The binder covers a patch of helices and a neighboring strand-and-loop stretch, dotted with arginines, on a rubrerythrin diiron-binding domain-containing protein from Eubacteriales.

Target sequence: MEETKYIYADKSEYPEVCVQEKNRQYAAAMLGNVGACDSEMSAVSLYFYNGVIAEGKFEEISECFHKISIVEMHHLHTFATLANLLGADPRMWSVERGRYRYWSGACNQYSRNIGDILQNALRGEQQTIAKYRRQKEWIQDCHIRKILERIILDEQCHVKIFEQLCDRYVH

Starting design, an 81-residue minibinder: MTLYELLAELGDEYGLMVSGGYLFDGFDPTKLTPEQRAELRARVIAELEAFGIPYSDEEYDAAEAAYIAEAEEFERERRAR

A model of the two together, with the target as the first chain:
Amino acid sequence: MEETKYIYADKSEYPEVCVQEKNRQYAAAMLGNVGACDSEMSAVSLYFYNGVIAEGKFEEISECFHKISIVEMHHLHTFATLANLLGADPRMWSVERGRYRYWSGACNQYSRNIGDILQNALRGEQQTIAKYRRQKEWIQDCHIRKILERIILDEQCHVKIFEQLCDRYVH
Amino acid sequence: MTLYELLAELGDEYGLMVSGGYLFDGFDPTKLTPEQRAELRARVIAELEAFGIPYSDEEYDAAEAAYIAEAEEFERERRAR
């Protein structure tokens, strides 16, 4: 059997991380990508956990989660940097119904079942792509739109990885 | 992601879209106009269908009621402090 080589991130360069001007709406959206329950912080922390659960029994899966979580950490840093430039304090929090709410590990849907782990990860990546596409629809700052486009390419790489893993390990 | 979770996410995002910062100034989703509620519903349904998440009108109405109730609870907590 041939080993499968995975592509964890698009090969194109990241755009410059900058903004046209400070903007409270855009800052809130970028904080939502940092610290909402559906966020890069959730992806980083959940994939870290999934990697640990898969160790010893599913080494291919564990390695994929490890490498993907590192990519998600770069996304987290990028969105936090944007939030800061836009005028927000980039803690692990989000604006929900007019107030700051700190991120919590309780946001994650933990499982010890490898099939659930893979299916949840695939669904999560697809939902993240949809979220960033919605943001592109209403955010007018071209620097932010370029970043969103670029990050979506990485998430599409992750969708392909999880589709392949689901094909192999989920019946 | 459940229907409620998607509704809450899109509802908060919708507030940012329509208010220009409204969410920071005490935006109350319980006061959305009928037109805004219909537009939000359409956006949530489109996403549910895109992800193959089953729903009914009754399930949506229940989720919306829960979302509104949560917003009212947050407002009561804010006033109590």

All structures here are predicted, and every change in binding is computed from them rather than measured. Each variant makes one replacement in the working design, the best binder so far.

## Variant 1: F24P

Q: Binder Phe24, in a loop, rests against target Val95. F24P: keep or toss?

A: Keep; predicted binding improves greatly. Pro24 makes no lasting target contact, and binder Asp12 and Phe74 lose some of theirs, so contacts do not explain the gain. Proline may stiffen the loop in a useful shape.

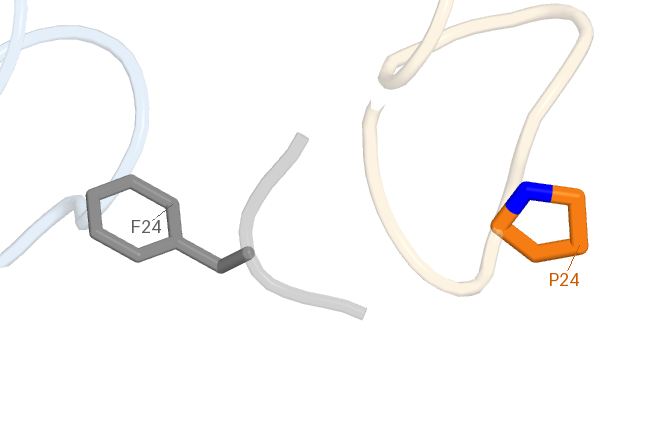
F24P, with the old binder laid onto the new pose, the old side chain gray and the new orange; target residues, blue in other close-ups, are too distant to appear. In every panel, a dashed line is a polar contact in that particular model; the text goes by what most predictions agree on, which may be fewer bonds.

## Variant 2: Y67F

Q: Binder Tyr67, in helix 3, lies against target Arg97. Should I worry that Y67F might wreck binding?

A: No, it is predicted to enhance it, and it joins the working design. Phe67 still meets Arg97, while binder Asp12 gains packing against target Glu96 and Arg97. The ring apparently serves better without its hydroxyl.

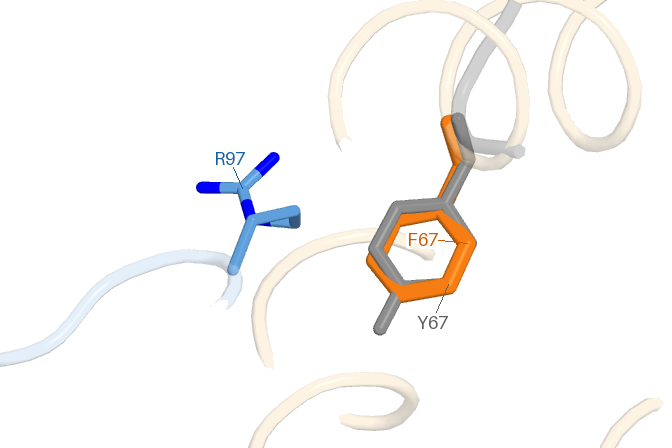
Y67F beside target Arg97.

## Variant 3: R43H

Q: Binder Arg43, in helix 2, only grazes target Glu137. Is the R43H variant expected to bind less well than the working design?

A: Yes, far less well in the prediction, so Arg43 stays. The variant cannot be placed reliably on the target. So faint a contact hardly explains this, though arginine may supply helpful charge or support the binder's fold.

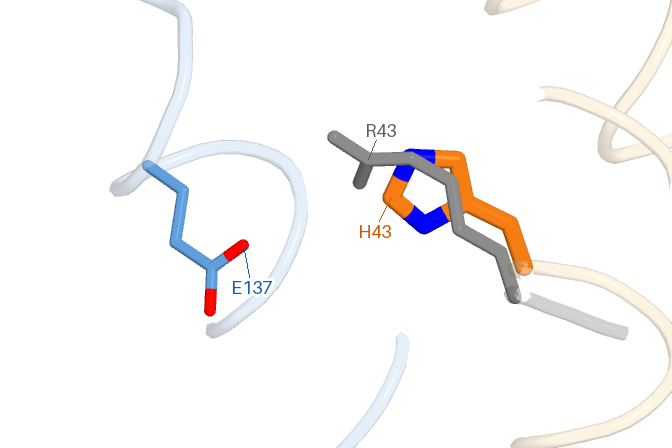
R43H with target Glu137.

## Variant 4: L10V

Q: Binder Leu10, in helix 1, leans on target Arg134. L10V: keep or toss?

A: Either. Computed binding is about the same, and Leu10 remains. Valine also reaches Arg134, and binder Glu9 gains contact with target Asp38. A smaller nonpolar side chain seems sufficient.

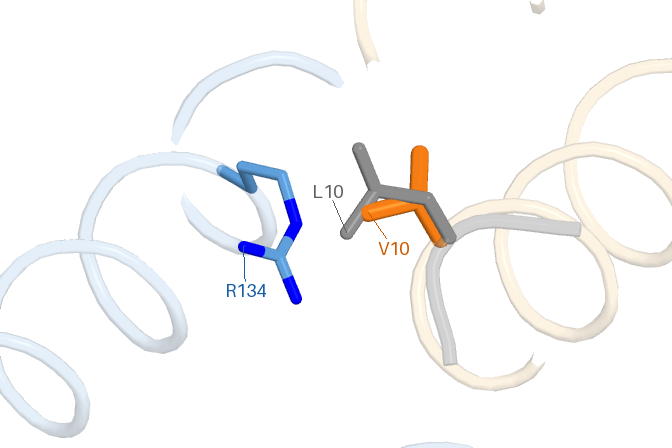
L10V next to target Arg134.

## Variant 5: F67M

Q: Binder Phe67 sits against target Arg97. I'm worried F67M might wreck binding. Should I be?

A: Yes, binding is predicted to worsen sharply, and Phe67 stays. No dependable pose emerges. A flat ring, which tyrosine and phenylalanine share, probably supports the arginine better than flexible methionine can.

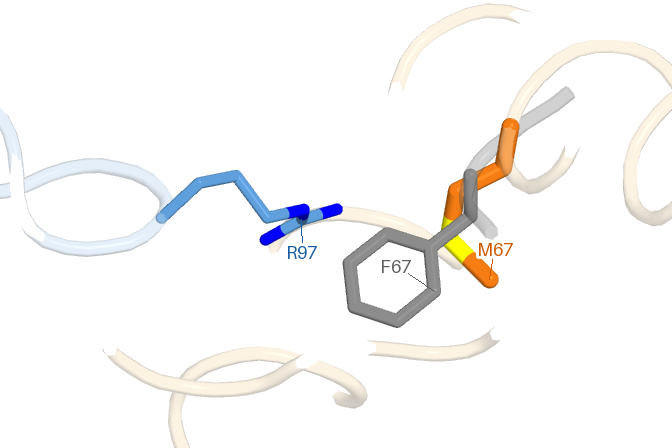
F67M with target Arg97.

## Variant 6: A8E

Q: Binder Ala8, in helix 1, just brushes target Arg97. Does the A8E variant bind less well than the working design in the model?

A: Yes, modelled binding is weaker, so Ala8 remains. Glu8 packs against Arg97 and forms a salt bridge with it, but binder Asp12 loses its packing there, and binder Met1 leaves target Asp38. The added acid may compete with an existing partner of Arg97.

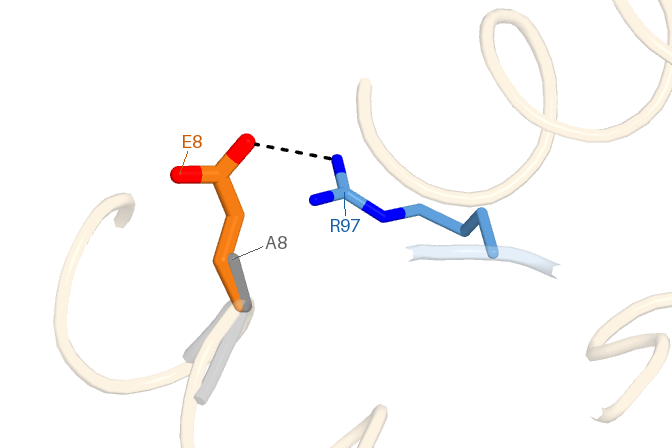
A8E near target Arg97.

## Variant 7: G21Y

Q: Binder Gly21, in a loop, hydrogen-bonds through its backbone to target Gln25. G21Y: keep or toss?

A: Either. Predicted binding hardly moves, and the working design retains Gly21. Tyr21 touches target Arg97 and Gly98 and hydrogen-bonds to the Gly98 backbone, while binder Tyr22 meets target Arg24. These gains may merely offset losing the Gln25 bond and glycine's flexibility.

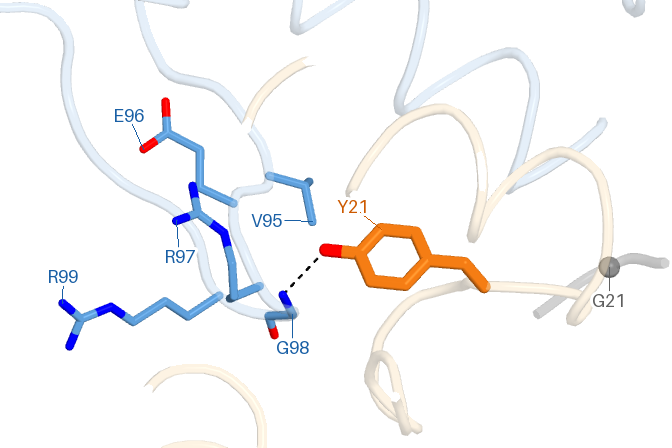
G21Y, with the old binder laid onto the new pose, beside target Val95 through Arg99.

## Variant 8: F74N

Q: Binder Phe74, in helix 3, presses against target Arg97 and Arg99. Should I fear that F74N will spoil binding?

A: No, it is expected to strengthen it, and it is carried forward. Asn74 still touches Arg99 and hydrogen-bonds to the Arg97 backbone, while binder Glu13 regains packing with target Arg134. A small amide likely suits this polar stretch better than a bulky ring.

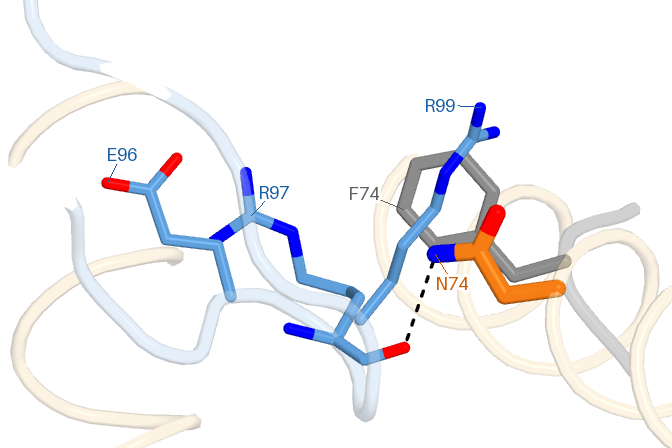
F74N among target Glu96, Arg97 and Arg99.

## Variant 9: E47Y

Q: Binder Glu47, in helix 2, lies against target Arg134 in a salt bridge. Is the E47Y variant predicted to bind less well than the working design?

A: Yes, computed binding is much weaker, so Glu47 stays. Tyr47 instead touches and hydrogen-bonds to target Gln127, and contacts elsewhere with target Asp38, Trp138 and Arg97 disappear. A neutral hydrogen bond seems a poor trade for the close charge pair.

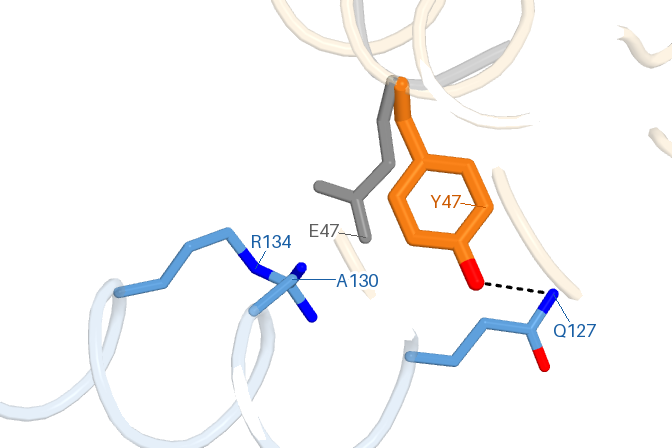
E47Y with target Gln127, Ala130 and Arg134.

## Variant 10: L10I

Q: Binder Leu10 contacts target Arg134. L10I: keep or toss?

A: Either. Modelled binding is essentially unaffected, and Leu10 remains. Isoleucine holds the same contact, and binder Glu9 now touches target Lys131. As with valine, the exact branching appears unimportant.

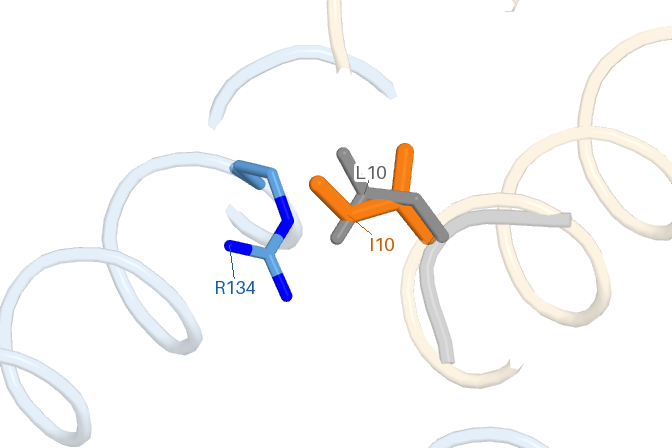
L10I beside target Arg134.

## Variant 11: M1Y

Q: Binder Met1, in the opening loop, rests on target Asp38. I'm worried M1Y might hurt binding. Should I be?

A: Yes, binding is predicted to worsen, so Met1 is retained. Tyr1 hydrogen-bonds to Asp38 and lies against target Gln127. These plausible contacts leave the decline unexplained.

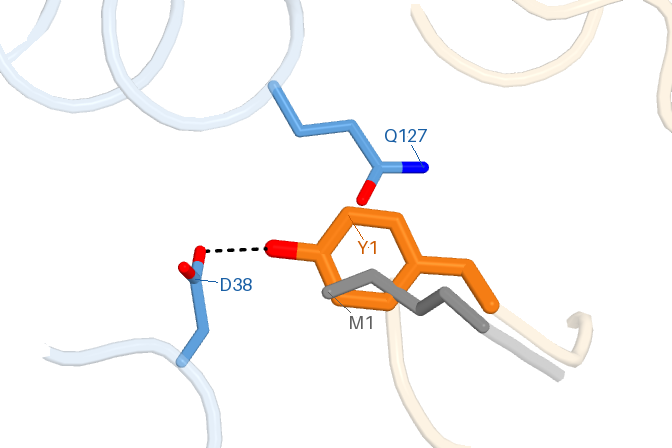
M1Y with target Asp38 and Gln127.

## Variant 12: D12T

Q: Binder Asp12, in helix 1, touches target Glu96 and Arg97, forming a salt bridge with that arginine and a hydrogen bond to its backbone. Is the D12T variant expected to bind less well than the working design?

A: Yes, far less well by the computation, and Asp12 stays. The model finds no trustworthy placement. Neutral, branched threonine presumably cannot hold both the side chain and the backbone of Arg97.

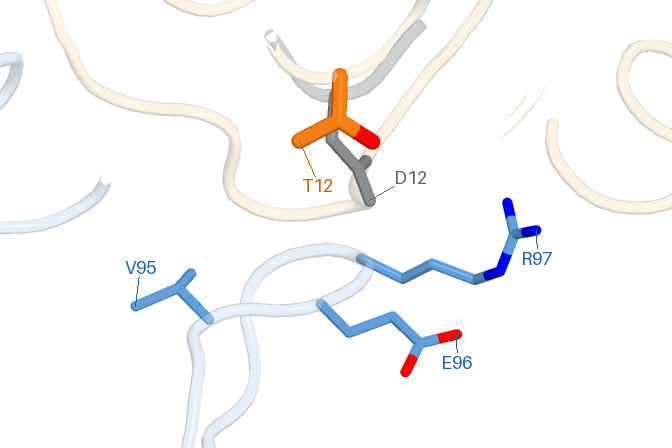
D12T near target Val95, Glu96 and Arg97.

## Variant 13: E47D

Q: Binder Glu47 both packs against target Arg134 and pairs with its charge. E47D: keep or toss?

A: Toss; predicted binding worsens greatly. The shorter Asp47 preserves the salt bridge, but neither it nor binder Glu13 packs against Arg134. Together with E47Y, this suggests that the position needs reach as well as charge.

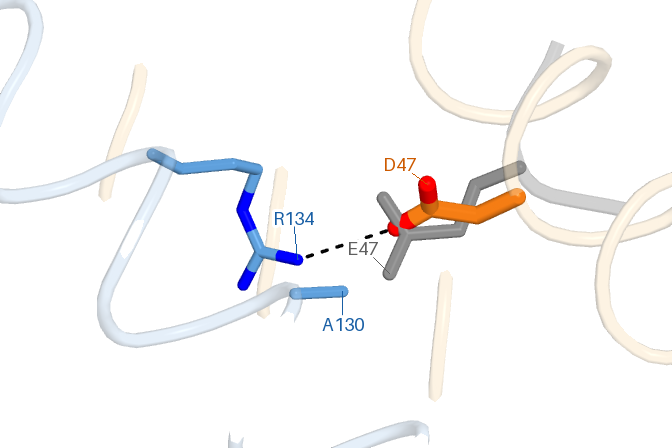
E47D with target Ala130 and Arg134.

## Variant 14: D12N

Q: Binder Asp12 touches target Glu96 and grips Arg97 by side chain and backbone. Should I worry that D12N might wreck binding?

A: Yes, computed binding falls steeply, so Asp12 remains. Asn12 keeps the Glu96 contact and the backbone hydrogen bond but loses the salt bridge and packing with Arg97. Since asparagine closely matches aspartate in shape, the missing charge is the likely cause.

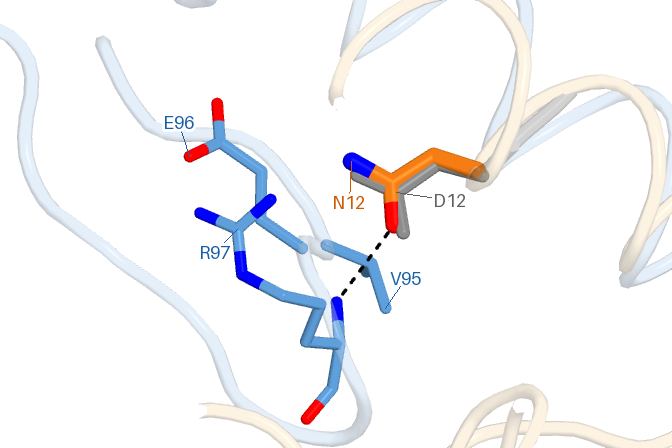
D12N beside target Val95, Glu96 and Arg97.

## Variant 15: E9K

Q: Binder Glu9, in helix 1, forms a salt bridge with target Arg134 but also touches the like-charged target Asp38. Is the E9K variant predicted to bind less well than the working design?

A: Yes, far less well in the model, and Glu9 stays. No reliable pose results. Lysine could relieve repulsion from Asp38, but putting a positive charge near Arg134 probably costs much more.

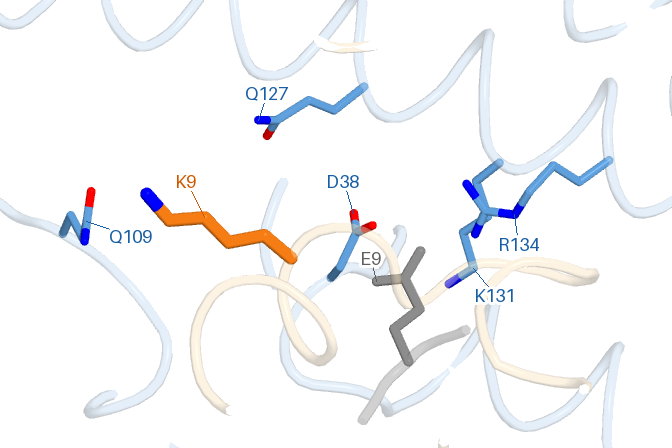
E9K, laid onto the earlier design's pose, with target Asp38, Gln109, Gln127, Lys131 and Arg134.

## What this target wants

The best design overall carries F24P, Y67F and F74N, and is predicted to bind far better than the start, with a confidently modelled interface.

Final sequence: MTLYELLAELGDEYGLMVSGGYLPDGFDPTKLTPEQRAELRARVIAELEAFGIPYSDEEYDAAEAAFIAEAEENERERRAR

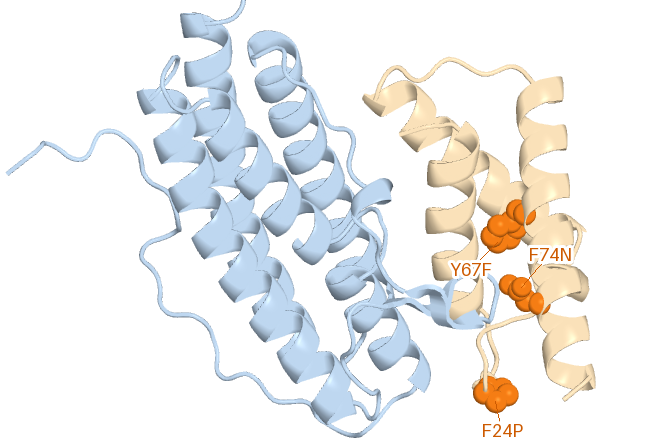
The final complex, target pale blue and binder pale orange, with side chains that differ from the start as orange spheres.

The predictions favor a binder built around two target arginines. Arg97 calls for a charged aspartate at binder position 12, an aromatic ring at 67, preferably phenylalanine, and asparagine at 74 to bond with its backbone. Arg134 calls for glutamates at binder positions 9 and 47, joined by Glu13, with leucine, valine or isoleucine at 10. Binder Leu16 and Met17 cover target Trp138, and binder Phe51 lies against target Gln126, Gln127 and Ala130, though no variant tests these positions.

The predictions also favor binder Pro24 and Arg43, despite their scant target contact. They disfavor neutralizing, shortening or reversing the key acids, adding another acid at position 8, and placing methionine at 67 or tyrosine at 1.